# A nanobody at the edge of a bacterial beta sheet

A tryptophan sits in a strand of our target, a bacterial YCII-related domain-containing protein, with charged neighbours on either side and a loop and helices nearby. This is the site we explore with a nanobody.

Here is the target: MEYYILKYKPISTYLEERGKYRNEHLKLAEIAAEDGSLVLGGAMEDPADEALLVFRAESKEAVKSFAENDPYVQNGLIEKWEVRKWNVVIGSCFDG

And the starting nanobody: EVQLVESGGGLVKPGGSLRLSCAASGFTFTPSRMFWFRQAPGKEREFVSAITLDGTTQYADSVKGRFTISRDNAKNSLYLQMNSLRAEDTAVYYCVTQYTRGYTGESYWGQGTLVTVSS

All structures and outcomes here come from computation, and none from experiment. Numbering is sequential along each chain, not by an antibody scheme. Mutations are always in the binder, and the residues they touch belong to the target.

## CDR3 along the target strand

We begin with glutamine 98 to arginine and glycine 105 to serine, both in CDR3. Gln98 hydrogen-bonds to the backbone of Val73, and Gly105 pairs backbone to backbone with our tryptophan, Trp81. Together, the mutations are expected to hurt. The pose shifts, Arg98 reaches the backbones of Gly76 and Ile78, and Ser105 rests against Trp81. We cannot yet separate their effects.

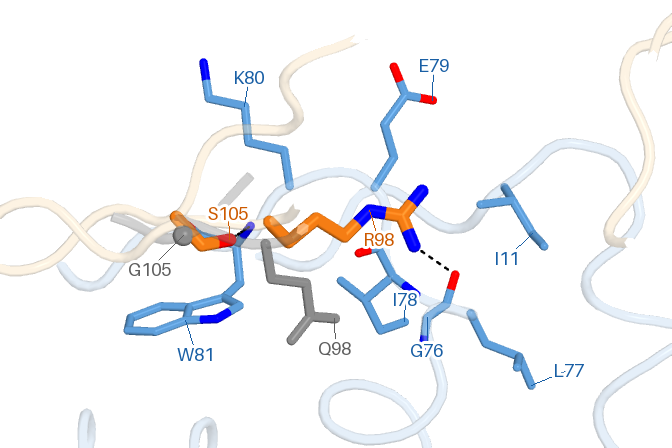
Glutamine 98 to arginine and glycine 105 to serine near Gly76, Ile78 and Trp81, with old side chains gray, new ones orange and target residues blue. The close-ups each come from a single predicted structure, whose polar contacts are dashed; only those that persist from model to model count as bonds in the text.

Next comes glutamine 98 to arginine alone, again replacing the partner of Val73. This design is also predicted to bind worse. Arg98 now bonds to the backbone of Gln74, so perhaps its longer, charged side chain fits this spot less comfortably.

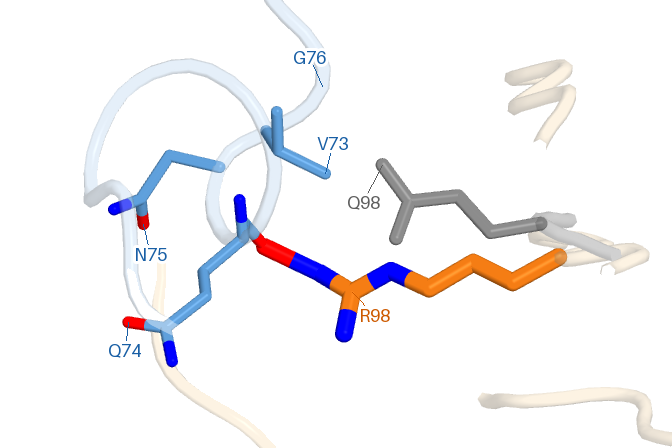
Glutamine 98 to arginine beside target Val73 and Gln74.

Ser107 bonds to the backbone of Ile78, lies against Glu79 and pairs with its backbone. Changing serine 107 to aspartate is expected to hurt badly. No reliable pose emerges, possibly because the new negative charge repels Glu79.

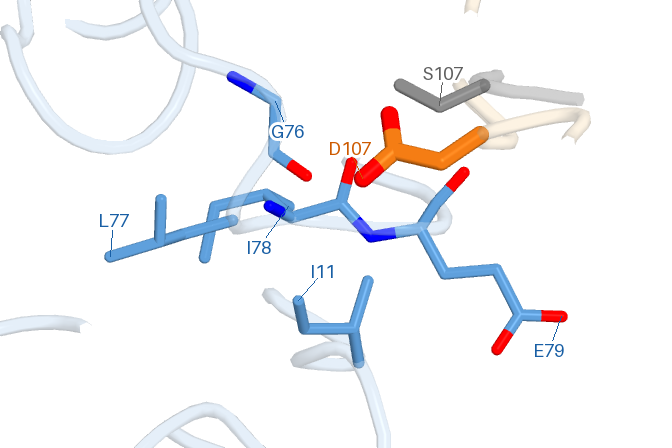
Serine 107 to aspartate, overlaid on the earlier pose, near target Ile78 and Glu79.

Now take serine 107 to leucine, at that same contact, with glutamine 58 to asparagine, at a CDR2 position lacking a steady partner. The pair is predicted to bind better and becomes the running best. Leu107 keeps the backbone pairing and nestles against Gly76, Ile78 and Glu79, while Asn58 bonds to Asn75. Either the nonpolar packing or the new bond could be responsible.

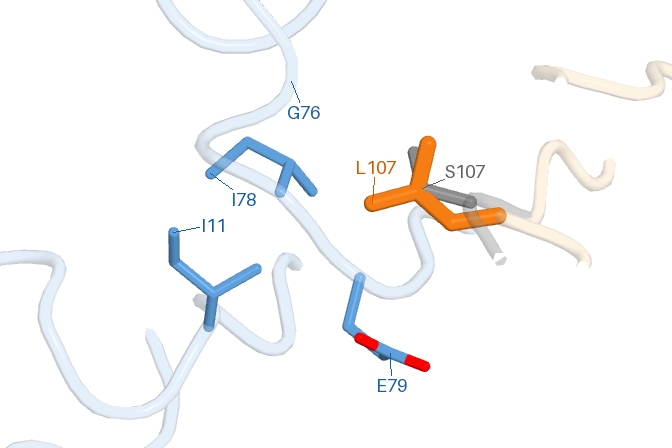
Serine 107 to leucine beside target Gly76, Ile78 and Glu79.

## The target loop and neighbouring helices

In CDR1, Phe35 covers Gln74, Asn75 and Gly76. With phenylalanine 35 to leucine, predicted binding gets worse. Leu35 reaches only Asn75, which suggests that the broad ring spans this surface better.

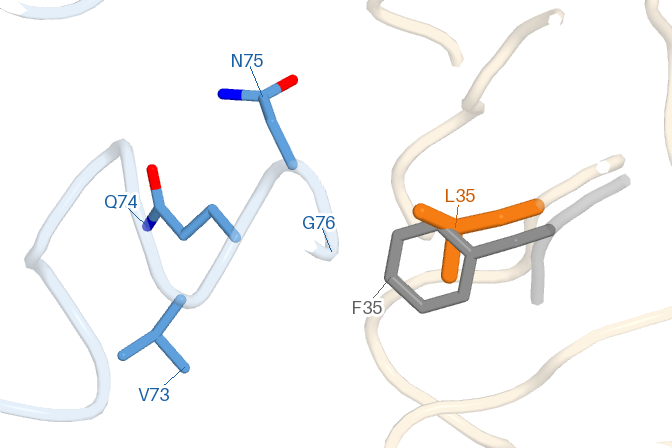
Phenylalanine 35 to leucine facing target Gln74, Asn75 and Gly76.

What about leucine 107 to glycine, which removes the side chain lying on Gly76, Ile78 and Glu79? The design is predicted to bind far worse. Only the backbone bond to Glu79 remains there, so the leucine's packing appears to matter, though glycine may also loosen CDR3.

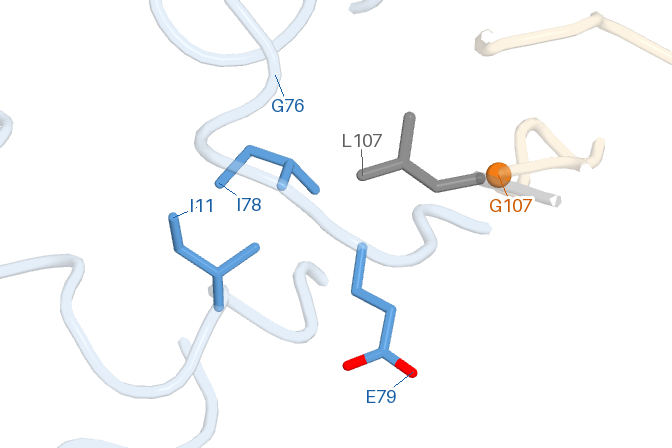
Leucine 107 to glycine near target Gly76, Ile78 and Glu79.

Tyr103 leans on Lys60 and Lys64, bonds to Glu61 and pairs with the backbone of Val83. Changing tyrosine 103 to tryptophan leaves predicted binding about the same, so tyrosine stays. Trp103 touches all four and keeps the backbone pairing, its packing perhaps offsetting the lost Glu61 bond.

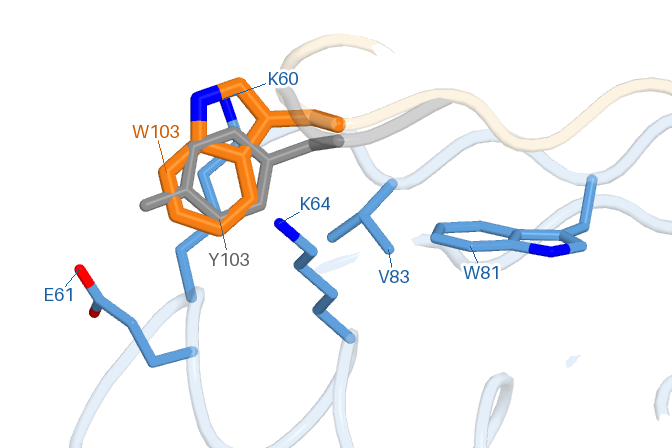
Tyrosine 103 to tryptophan among target Lys60, Glu61, Lys64 and Val83.

The next step combines phenylalanine 35 to threonine with glutamine 98 to tryptophan, replacing the ring over Gln74 through Gly76 and the partner of Val73. It is expected to hurt. Trp98 keeps the Val73 bond and adds packing on Val73, Ile78 and Trp81, but Thr35 makes no lasting contact. Losing the ring may outweigh anything the tryptophan offers.

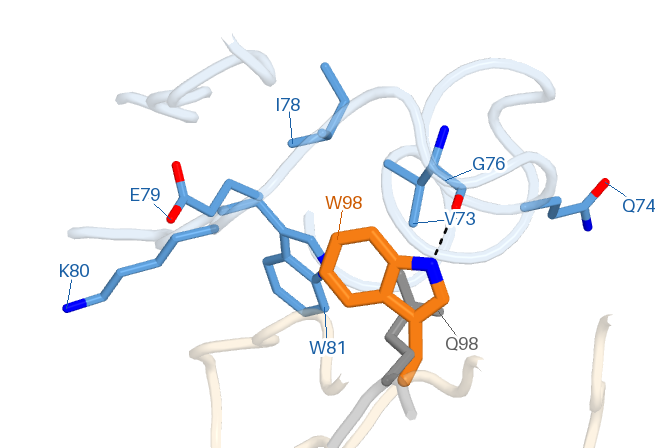
Glutamine 98 to tryptophan near target Val73, Ile78 and Trp81.

## CDR2 and the rim

Leu53 has no steady contact with the target. Changing leucine 53 to serine is expected to help, and it joins Asn58 and Leu107 in the running best. Ser53 has no steady partner either, so the contacts do not explain the gain.

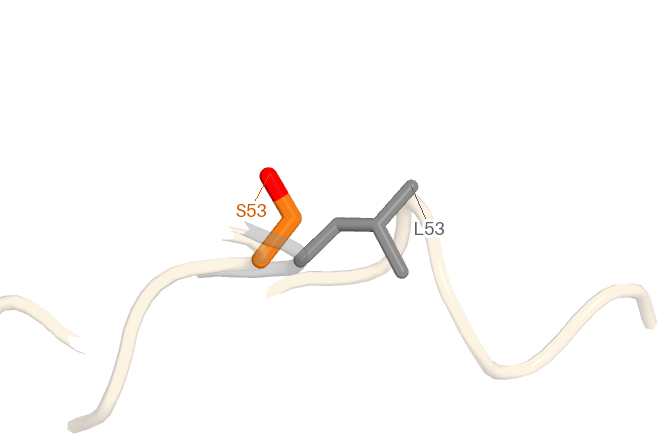
Leucine 53 to serine, with no target residue near enough to draw.

## Around Trp81 and its strand

We return to the backbone partner of Trp81 with glycine 105 to phenylalanine. This is predicted to bind worse. Phe105 keeps the pairing and touches Val73, Lys80 and Trp81, but binder Thr104 leaves Lys80 and binder Leu107 leaves Gly76. Bulk here seems to displace the neighbours.

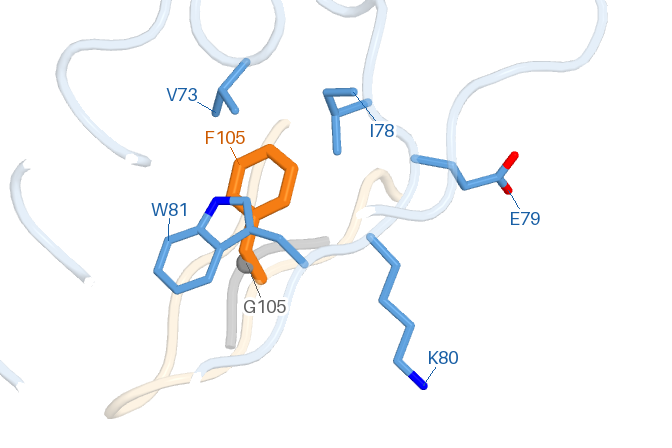
Glycine 105 to phenylalanine beside target Val73, Lys80 and Trp81.

Tyrosine 103 to methionine replaces the ring lying on Lys60, Glu61 and Lys64. It is expected to make little difference, and the running best stands. Met103 retains both lysine contacts and the Val83 backbone bond, suggesting that neither ring nor hydroxyl is essential.

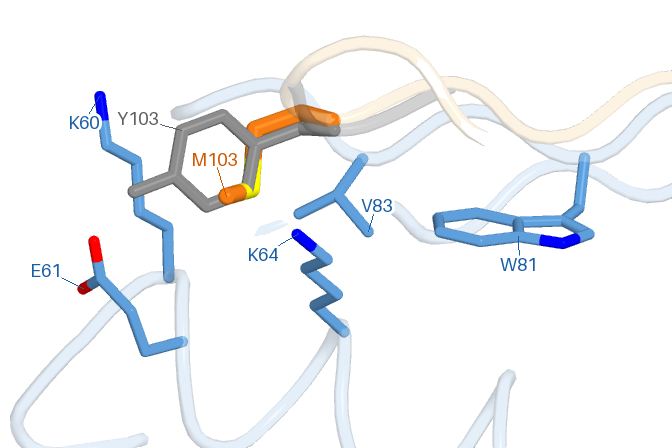
Tyrosine 103 to methionine among target Lys60, Lys64 and Val83.

Now we change leucine 107 to serine, restoring the original residue where leucine covers Gly76, Ile78 and Glu79. Predicted binding is far worse. Ser107 holds on to Glu79 alone. Because Asn58 stays in the binder, this step isolates the leucine's value, which probably comes from burying nonpolar surface.

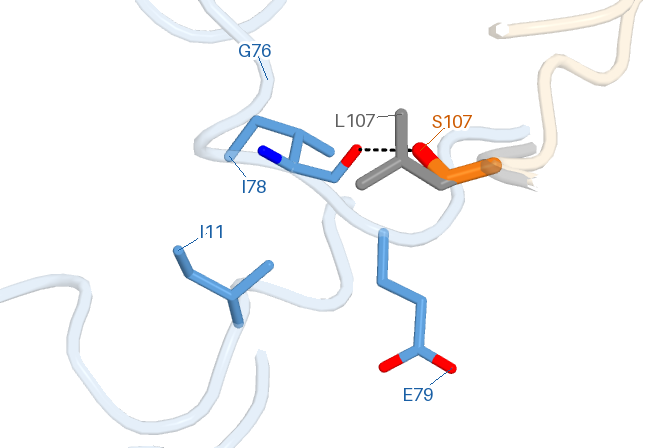
Leucine 107 to serine near target Gly76, Ile78 and Glu79.

Thr104 rests on Lys80, next to Gly105 and its bond with Trp81. Threonine 104 to glutamate with glycine 105 to serine is expected to hurt. Glu104 sits near the similarly charged Glu82, Ser105 presses on Trp81, and binder Leu107 loses Gly76. Repulsion and crowding are both plausible causes.

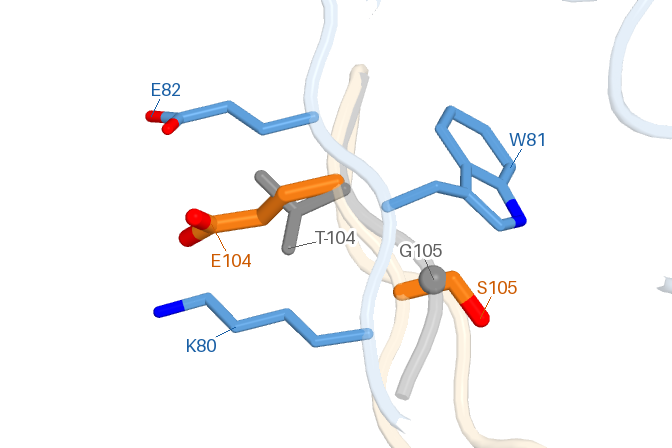
Threonine 104 to glutamate and glycine 105 to serine along target Lys80, Trp81 and Glu82.

## The polar flanks of the strand

In the running best, Asn58 now bonds to Tyr21, while Tyr103 lies against Lys60, Glu61 and Lys64. With asparagine 58 to valine and tyrosine 103 to arginine, the nanobody is predicted to bind far worse. Val58 only grazes Tyr21 and Asn75. Arg103 leaves the helix for a salt bridge with Glu82, close to positive Arg84. Either mutation could carry the cost.

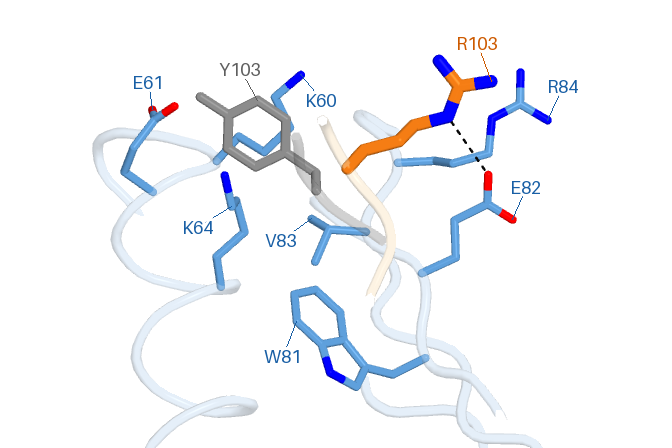
Tyrosine 103 to arginine with target Lys60, Lys64, Glu82 and Arg84.

Consider glycine 102 to glutamine and glutamate 106 to glycine. Gly102 bonds through its backbone to Lys64, and Glu106 touches Lys80. Predicted binding is essentially unchanged, and neither is kept. Gln102 preserves the bond, while Gly106 merely brushes the strand. Side chains may matter little here, unless two effects cancel.

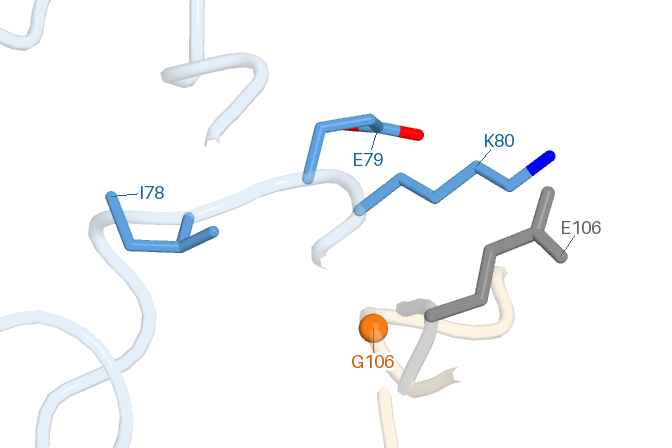
Glutamate 106 to glycine beside target Ile78, Glu79 and Lys80.

Arginine 33 to histidine and glycine 105 to asparagine alter the partners of Gln74 and Trp81, respectively. This step is expected to hurt considerably. His33 still touches Gln74 and Asn105 adds a bond to Trp81, but binder Asn58 loses Tyr21 and binder Thr104 loses Lys80. Crowding at 105 would fit, although the histidine may contribute.

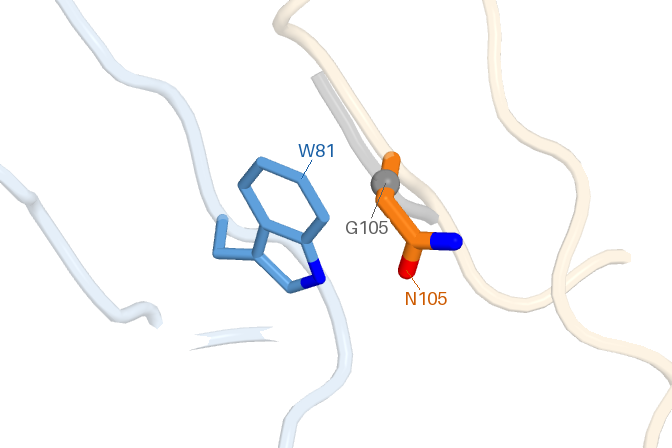
Glycine 105 to asparagine against target Trp81.

Thr100 sits on Trp81, and Leu107 on Gly76, Ile78 and Glu79. Threonine 100 to glutamate with leucine 107 to arginine gives far worse predicted binding. Glu100 approaches negative Glu68, while Arg107 gains a salt bridge to Glu79 but gives up Ile78. The bridge apparently cannot make up for repulsion, lost packing or both.

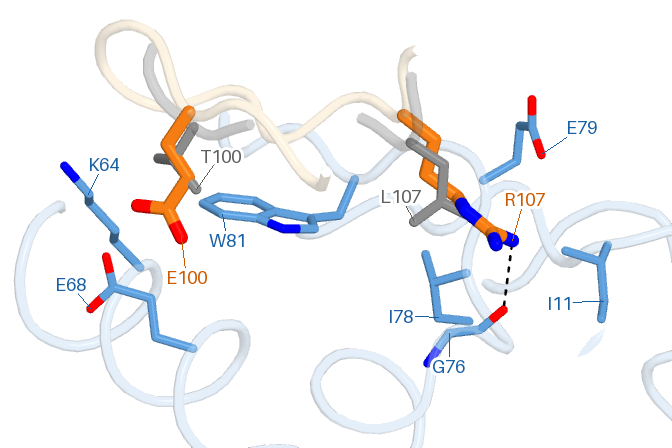
Threonine 100 to glutamate and leucine 107 to arginine near target Glu68, Ile78, Glu79 and Trp81.

## The whole interface

The overall best carries leucine 53 to serine, glutamine 58 to asparagine and serine 107 to leucine. It is predicted to bind far better than the start, with a confidently modelled interface.

Its sequence is: EVQLVESGGGLVKPGGSLRLSCAASGFTFTPSRMFWFRQAPGKEREFVSAITSDGTTNYADSVKGRFTISRDNAKNSLYLQMNSLRAEDTAVYYCVTQYTRGYTGELYWGQGTLVTVSS

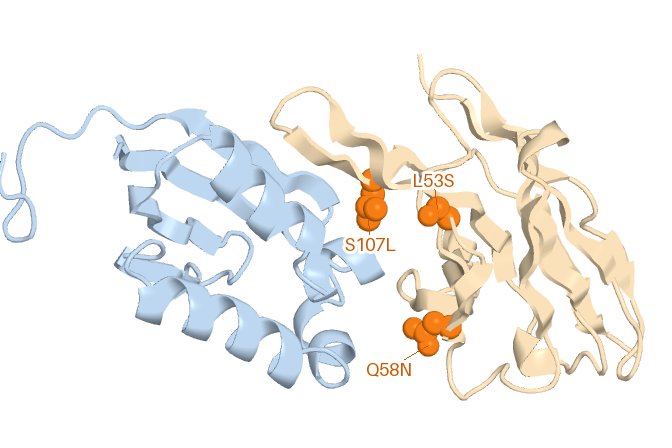
The final complex, with the target pale blue, the binder pale orange and side chains changed from the start as orange spheres.

So what does this target want? The predictions favor a CDR3 whose backbone at 103, 105 and 107 pairs with target Val83, Trp81 and Glu79. The clearest side-chain preference is nonpolar leucine at binder 107, covering target Gly76, Ile78 and Glu79. Elsewhere on the binder, they favor glycine at 105, phenylalanine's ring at 35 and a large uncharged residue at 103, where tyrosine, tryptophan and methionine fare alike. Serine is preferred at 53 for unclear reasons, and Asn58 supplies a hydrogen bond whose worth is never isolated.

The predictions discourage small or charged residues at 107, bulk at 105 and arginine at 98. Less certainly, since the evidence comes from paired mutations, they also argue against placing like charges beside target Glu68, Glu82 or Arg84.